Student: This site mixes many acidic side chains with a few lysines and a patch of hydrophobic residues. How does an antibody pair up those charges and also cover the nonpolar surface? The target is a creatinase N-terminal domain-containing protein from Oribacterium sp. oral taxon 078.

Target sequence: MERKRESRLSELSQIVSLLLEKKPETEFLLLSPLRSSYLSGDYGLLVTACDRELYLDLSEEEAFLPVPELREQIEEDLSAFPSGEEREKRRLLGAELYEAELERFFSELCSELGERLLAEGRRVFFGFGIYMERVDPLFSSGELSLS

Starting antibody Fv: VH: DVQLQESGPSLVKPSQTLSLTCSVTGDSITKFRLSWIRKFPGNRLEYMGYVRGKDITYYNPSLKSRISITRDTSKNQYYLDLNSVTTEDTATYYCANLTRDYWGQGTLVTVSA VL: DIVLTQSPATLSVTPGNSVSLSCRASQSVINQLHWYQQKSHESPRLLIKYASILQSGIPSRFSGSGSGTDFTLSINSVETEDFGMYFCQQSYGLNYTFGGGTKLEIK

The two are predicted to dock like this:
Amino acid sequence: MERKRESRLSELSQIVSLLLEKKPETEFLLLSPLRSSYLSGDYGLLVTACDRELYLDLSEEEAFLPVPELREQIEEDLSAFPSGEEREKRRLLGAELYEAELERFFSELCSELGERLLAEGRRVFFGFGIYMERVDPLFSSGELSLS
Amino acid sequence: DVQLQESGPSLVKPSQTLSLTCSVTGDSITKFRLSWIRKFPGNRLEYMGYVRGKDITYYNPSLKSRISITRDTSKNQYYLDLNSVTTEDTATYYCANLTRDYWGQGTLVTVSA
Amino acid sequence: DIVLTQSPATLSVTPGNSVSLSCRASQSVINQLHWYQQKSHESPRLLIKYASILQSGIPSRFSGSGSGTDFTLSINSVETEDFGMYFCQQSYGLNYTFGGGTKLEIK
């Protein structure tokens, strides 16, 4: 994933700029694994722009950020198992590890992008987690509560 | 379970205002984003605009001088008003939430003298 | 506005054969491109979101590919229930736009 760091940062920045233009009142940018994409091999993150009501904000804007290098790594790891049901069972069992790697990687990118946005006068909170669940902070430009 | 249903007149005369209602059941509309989309004869789809929480709106620039999208949270209803209609506004009108893929059944409105 | 050009306008196919439908955008939409099916007398139904993400309840014979300006919807082994209109739609711009549609009909 580090080989493509600048590409992912550029795409995240484009997506965030798009979402903030469409929803200027955004206070939170929430990154969530899109688990429905695992079976199609399209590993990536749903980025949701919300106000303080988070997932209760039904006027959210969203976009999808693909992470093709994660797909490459996962498919290589799974190639050690017989195709079919066993490989798919292994894919689902490993989901938490893939999501933890995504969180670690994007924590650095969100910190960098958050600082750029703050320097431009834009205050947002970046969070990571499962859609409609509690989120972990990745970046905060001020005192924000997620309770 | 969310359901959307359009209602309003099926015939409107040129130069009048086309007024439609979208009724939502199964959820509160306080934060619900509601879009209007229309399908012309010949199967061309056009995004018209939305209203969302805090009554924030977006309108397609081609319609901006004629369109109004509003809501009444106490009735769980959304409204489309399109002023100064012509025969080119004849279409099937849909209310929808595109994020969740909720659509009404659509209502055909004919603009004719 | 971002113009989406779909081709072909009409596609005649014998059930069991595979087809591909094209959507070309007038500028990059990254992956903010979605595919809808609309059968006669029905509302549109979302098939594919974000170029390639198959929606829940949609048969696996449907798939999407592409990014930027060139996108493809593929149907492996077309079934009789697949006939109808197919539209691409972009959500990159402030104004959402739809393609002109492809009619899939029985040969």

Tutor: Numbering runs sequentially along each chain, and antibody residues are marked heavy or light. Every structure here is computed, and each effect on binding is a prediction model's judgment of the interface, not a measurement.

At the start, heavy-chain lysine and arginines form salt bridges with target Glu25, Asp51, Glu53, Glu60 and Glu61. The light chain covers target Leu18, Leu34, Leu46, Ala63 and Phe64. Each mutant is built on, and compared with, the working design, meaning the best so far.

Student: What happens with heavy Arg33 to Phe and light Leu94 to Ser?

Tutor: The predicted effect is negative. The arginine bridges to target Glu61 and hydrogen-bonds to the Ser59 backbone, and a phenyl ring can do neither. Serine is much smaller than the leucine resting on target Glu21 and Lys22. The model cannot place this mutant reliably, so its contacts are unknown.

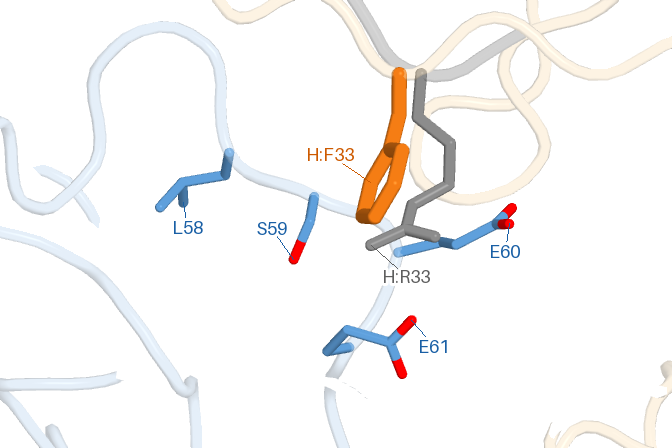
Heavy Arg33 to Phe near target Ser59, Glu60 and Glu61, with the old side chain gray, the new one orange and target residues blue. Dashes in these pictures mark polar contacts in a single prediction; only those that persist from model to model count as bonds in the text.

Student: And heavy Arg52 to Val with light Tyr50 to Val?

Tutor: That is predicted to weaken binding greatly. The arginine pairs with target Glu25, while the tyrosine lies against Leu46, Ala63 and Phe64 and hydrogen-bonds to Glu62. Valine may be too short in either place, but no dependable structure emerges to tell us.

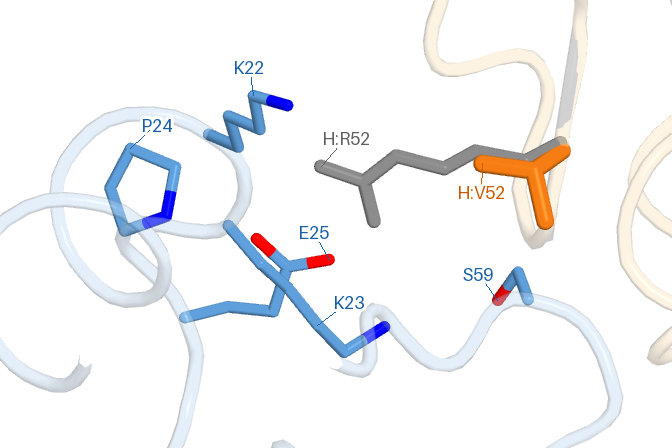
Heavy Arg52 to Val near target Lys23, Glu25 and Ser59, with the mutant laid onto the earlier pose.

Student: What about light Ile30 to His and light Lys49 to Tyr?

Tutor: They are expected to hurt badly. The isoleucine touches target Gln14, and the lysine, a framework residue, forms a salt bridge with Glu62. Losing that charge is a plausible cause, though the mutant's placement is uncertain and either substitution could be responsible.

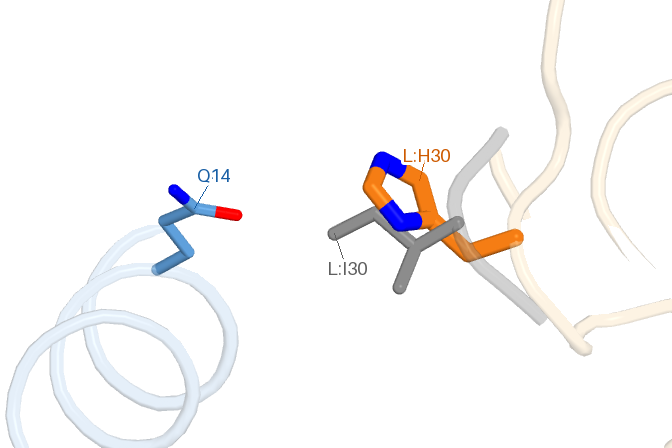
Light Ile30 to His beside target Gln14.

Student: Suppose we make light Tyr50 to Arg and light Ser91 to Asp?

Tutor: The predicted effect is strongly negative, with no trustworthy pose. Arginine might seem to suit target Glu62, but the ring it replaces mostly faces hydrophobic residues, where a charge is costly to bury. The serine bonds to target Lys22 through its backbone, so aspartate offers no assured gain.

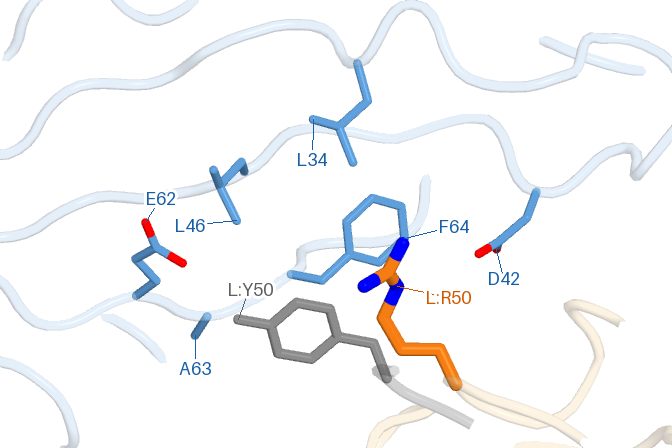
Light Tyr50 to Arg among target Leu46, Glu62, Ala63 and Phe64.

Student: How do heavy Arg52 to Thr and light Leu94 to Gly fare?

Tutor: They are predicted to weaken binding sharply. Threonine cannot form the salt bridge with target Glu25, and glycine has no side chain to lay on Glu21 and Lys22. Lost reach may matter, but the modelled complex is too uncertain to say.

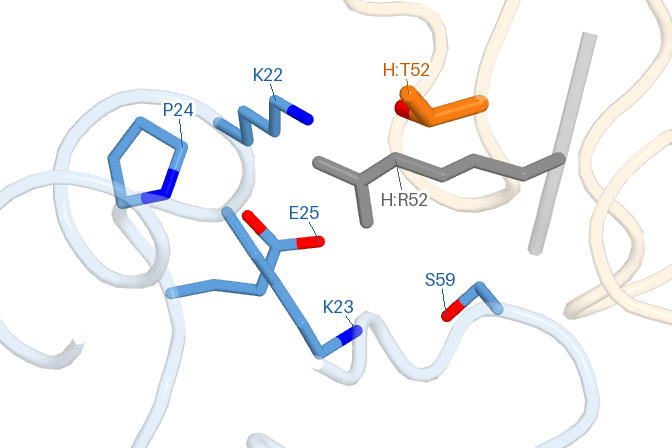
Heavy Arg52 to Thr near target Lys23, Glu25 and Ser59.

Student: What comes of heavy Asp55 to Gly with light Asn31 to His?

Tutor: This pair is expected to help, and it becomes the working design. The asparagine's hydrogen bond to the target Phe64 backbone gives way to histidine packing on Pro66, while light Ile53 loses touch with Phe64. Rings often sit well against proline. Heavy position 55 has no consistent contact either way, but removing an acid facing an acidic target could also contribute.

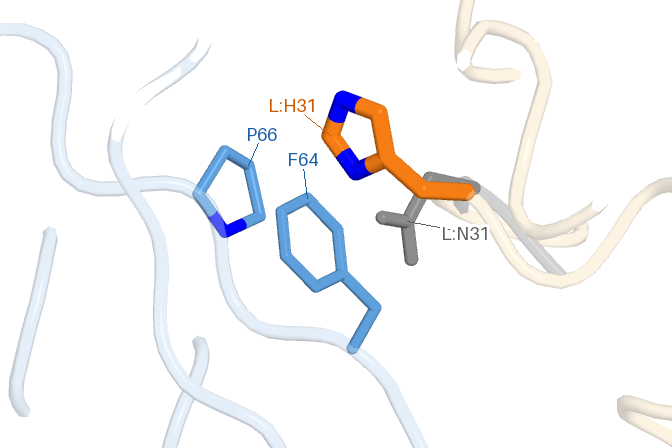
Light Asn31 to His beside target Phe64 and Pro66.

Student: Then light Tyr92 to Asp with light Leu94 to Asn?

Tutor: The predicted effect is negative. The tyrosine hydrogen-bonds to target Gln14 and covers Leu18, whereas aspartate only grazes Leu18. Asparagine likewise keeps little of leucine's contact with Glu21 and Lys22. Small polar groups seem to leave this helix uncovered, and the salt bridge from heavy Arg100 to target Glu60 also disappears.

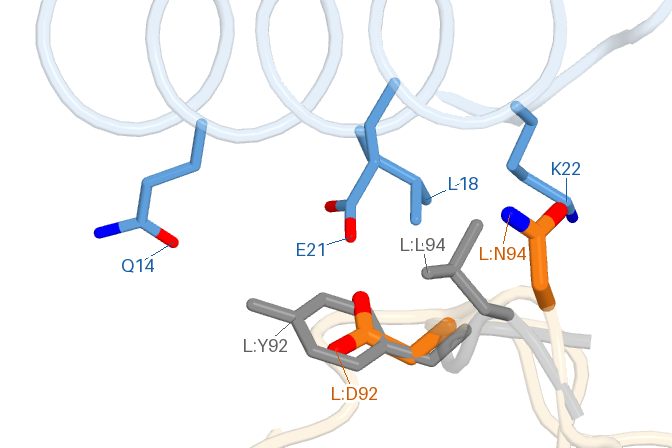
Light Tyr92 to Asp and Leu94 to Asn along target Gln14, Leu18, Glu21 and Lys22.

Student: What does light Gln32 to Asp do alone?

Tutor: It is expected to hurt. Both residues hydrogen-bond to the target Phe64 backbone, but only glutamine packs on Ala63. Although neighboring residues gain contacts, the shorter side chain and a new negative charge near target Glu62 probably outweigh them.

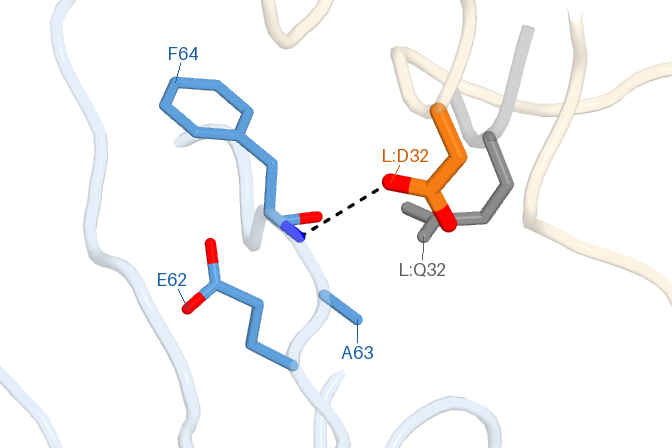
Light Gln32 to Asp beside target Glu62, Ala63 and Phe64.

Student: How about heavy Phe32 to His with light Leu94 to Arg?

Tutor: They are predicted to strengthen binding, and both carry forward. Histidine settles against target Leu58, which phenylalanine only brushes. Arginine makes less contact with Glu21 and Lys22 than leucine does. Its charge may suit the acidic surface, but no salt bridge appears, so the contacts explain little of its role.

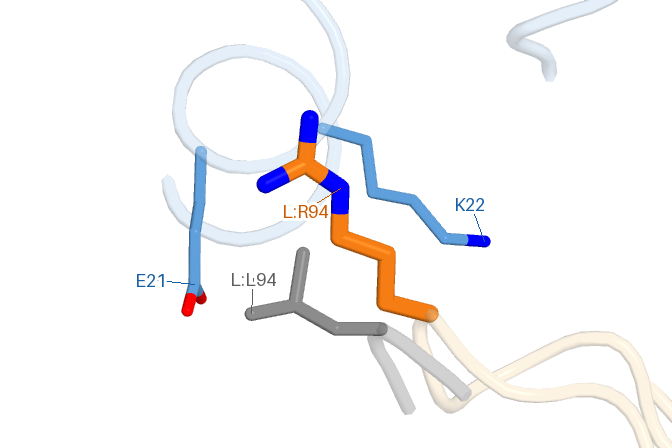
Light Leu94 to Arg near target Glu21 and Lys22.

Student: And light Tyr92 to His by itself?

Tutor: The predicted effect is positive, so it joins the working design. Tyrosine's hydrogen bond to target Gln14 goes, but histidine packs on both Gln14 and Leu18, and its backbone bonds to Lys22. Light Ile30 also gains target Glu11 and Pro66, and light Arg94 settles on Glu21. A compact ring apparently lets these loops sit closer while still covering the leucine.

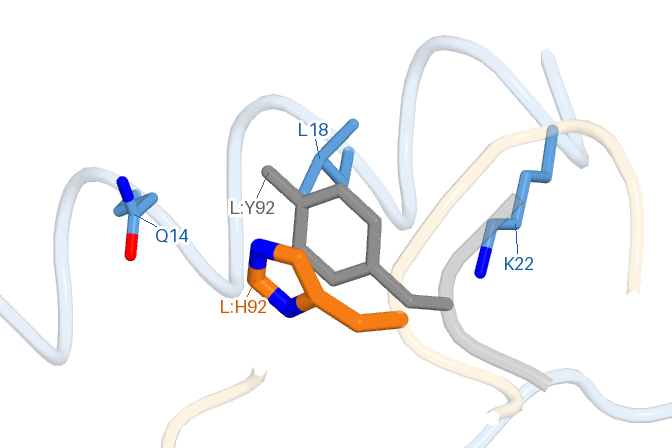
Light Tyr92 to His against target Gln14, Leu18 and Lys22.

Student: What follows from light Tyr50 to Gln with light Arg94 to Tyr?

Tutor: A large negative effect is predicted. Glutamine hydrogen-bonds to the backbone of target Glu62 and Phe64, and the new tyrosine bonds to Glu21. However, position 50 no longer reaches target Leu46, and light Ile30 loses Glu11, Ile15 and Pro66. The added hydrogen bonds seem a poor exchange for that packing.

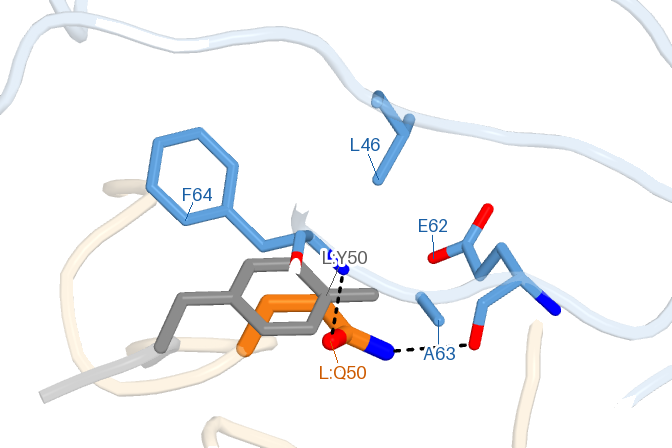
Light Tyr50 to Gln among target Leu46, Glu62, Ala63 and Phe64.

Student: What of light Ile30 to Leu with light Gln32 to Asn?

Tutor: They are expected to hurt a great deal. Isoleucine fits against target Glu11, Ile15 and Pro66, whereas leucine only skims the helix. Asparagine loses glutamine's bond to the Phe64 backbone and most of its packing on Ala63 and Phe64. The chemistry hardly changes, which suggests that branching or length matters here.

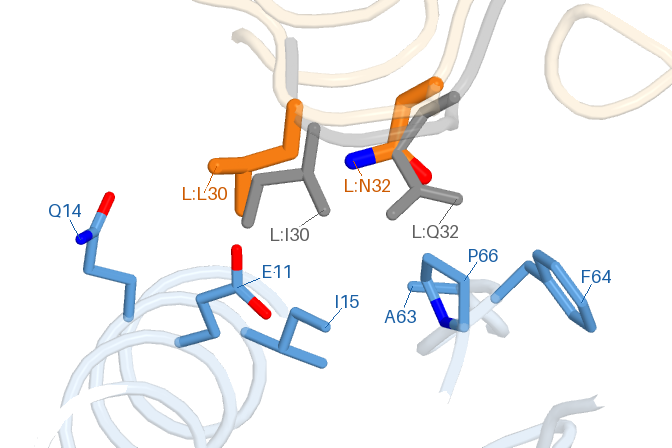
Light Ile30 to Leu and Gln32 to Asn near target Glu11, Ile15, Ala63, Phe64 and Pro66.

Student: And heavy Arg33 to Asn with light Ile53 to Thr?

Tutor: The predicted effect is about neutral, and the working design stays. Asparagine trades the salt bridge with target Glu61 for hydrogen bonds to the Ser59 and Glu60 backbone, while heavy Arg52 takes over Glu61, perhaps compensating. Threonine loosens the contact with target Leu34 and Ser37 and loses Phe64.

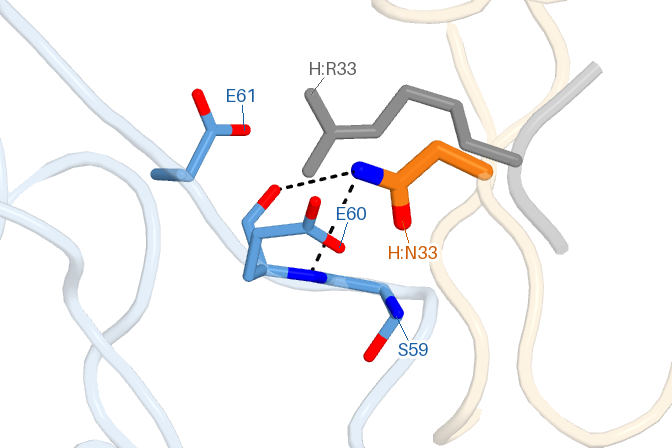
Heavy Arg33 to Asn beside target Ser59, Glu60 and Glu61.

Student: What happens with heavy Arg52 to Asp and light Arg94 to His?

Tutor: Binding is predicted to weaken. Aspartate escapes arginine's like-charge encounter with target Lys23, but forfeits the Glu25 bridge and only brushes Leu58 and Ser59. Histidine rests on Lys22 instead of Glu21. The antibody shifts, and despite some new contacts, heavy Lys31 loses target Glu53 and Ser59, and heavy His32 loses Leu58.

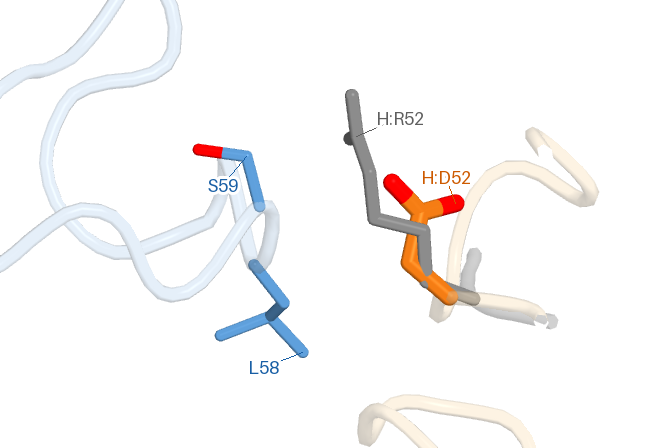
Heavy Arg52 to Asp near target Leu58 and Ser59, with the old binder laid onto the new pose.

Student: Suppose we make light His31 to Asn and light Gly93 to Ser?

Tutor: That is expected to hurt severely. Asparagine regains its bond to the target Phe64 backbone but gives up histidine's packing on Phe64 and Pro66, and light Ile30 loses its packing too. Serine lacks glycine's backbone bond to target Lys22. This fits a preference for a ring at light 31, although the serine may share the blame.

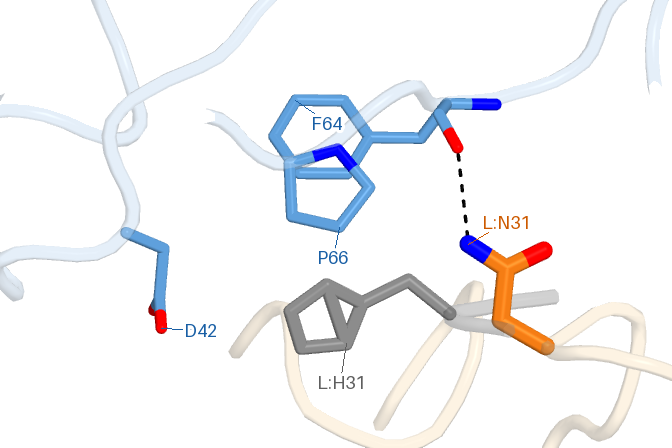
Light His31 to Asn near target Asp42, Phe64 and Pro66.

Student: How do heavy Arg52 to Leu and light Tyr50 to Phe fare?

Tutor: The pair is predicted to strengthen binding and enters the working design. Leucine gives up the Glu25 salt bridge but packs on target Lys23 and Glu25 without repelling the lysine, perhaps with a reach that valine and threonine lack. Phenylalanine drops the hydrogen bond to Glu62 yet keeps the ring on Leu46, Ala63 and Phe64. The heavy chain gains hydrogen bonds to the target backbone, while light Gly93 loses its bond to Lys22. Neither substitution can claim the credit alone.

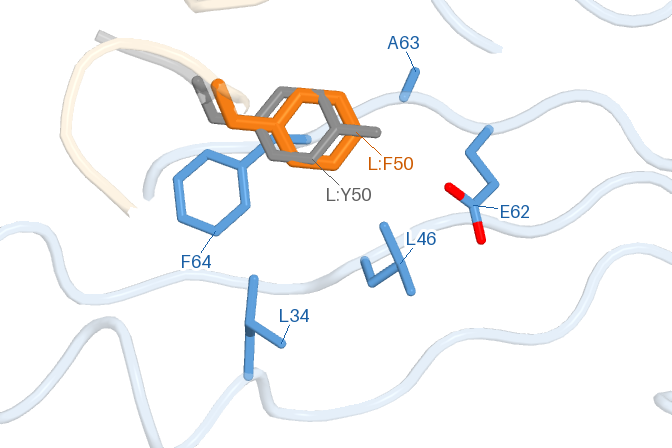
Light Tyr50 to Phe among target Leu34, Leu46, Glu62, Ala63 and Phe64.

Student: What does light Phe50 to Asp do?

Tutor: Its predicted effect is strongly negative, and the model finds no convincing pose. A ring covering target Leu46, Ala63 and Phe64 becomes a small acid next to Glu62. Lost packing and charge repulsion are likely causes, and this single substitution supports the case for an aromatic residue here.

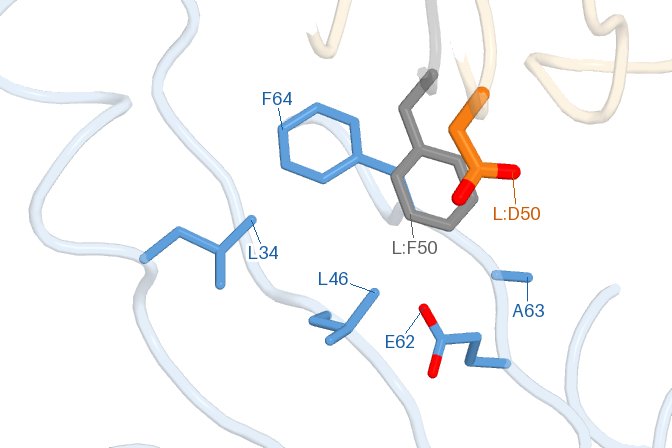
Light Phe50 to Asp among target Leu34, Leu46, Glu62, Ala63 and Phe64.

Student: Which design is best overall?

Tutor: The one with heavy Phe32 to His, Arg52 to Leu and Asp55 to Gly, plus light Asn31 to His, Tyr50 to Phe, Tyr92 to His and Leu94 to Arg. It is predicted to bind far better than the start, with a confidently modelled interface.

Its sequence is: VH: DVQLQESGPSLVKPSQTLSLTCSVTGDSITKHRLSWIRKFPGNRLEYMGYVLGKGITYYNPSLKSRISITRDTSKNQYYLDLNSVTTEDTATYYCANLTRDYWGQGTLVTVSA VL: DIVLTQSPATLSVTPGNSVSLSCRASQSVIHQLHWYQQKSHESPRLLIKFASILQSGIPSRFSGSGSGTDFTLSINSVETEDFGMYFCQQSHGRNYTFGGGTKLEIK

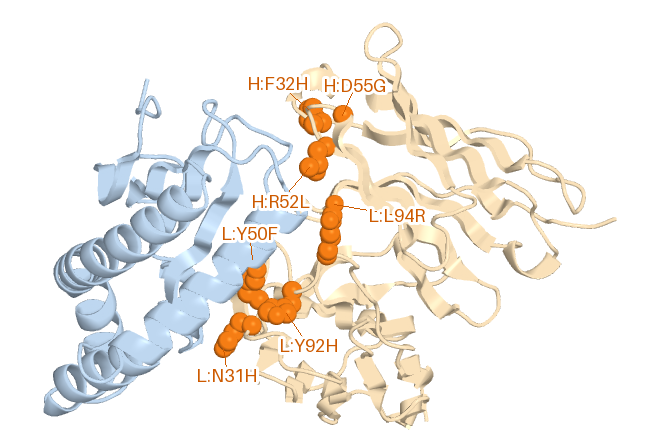
The final complex, with the target pale blue, the binder pale orange and side chains that differ from the start as orange spheres.

Student: So what does this target want from a binder?

Tutor: The predictions favor close packing by the light chain: an aromatic ring at light 50 over target Leu46, Ala63 and Phe64, and a compact histidine at light 92 on Gln14 and Leu18. They also favor glutamine at light 32 and, judging from paired substitutions, isoleucine at light 30 and histidine at light 31, both against target Pro66.

Around that packing, the favored design keeps positive charges on acids: heavy Lys31, Arg33 and Arg100 meet target Glu53, Glu61 and Glu60, and light Lys49 meets Glu62, though none is tested alone. Where the target sets Lys23 beside Glu25, leucine at heavy 52 appears to suit. Heavy His32 on target Leu58 and light Arg94 on Glu21 and Lys22 are favored as a pair.

The predictions argue against new acids near target Glu62, against shortening side chains that only just reach the target, and against trading a well-seated ring for extra hydrogen bonds.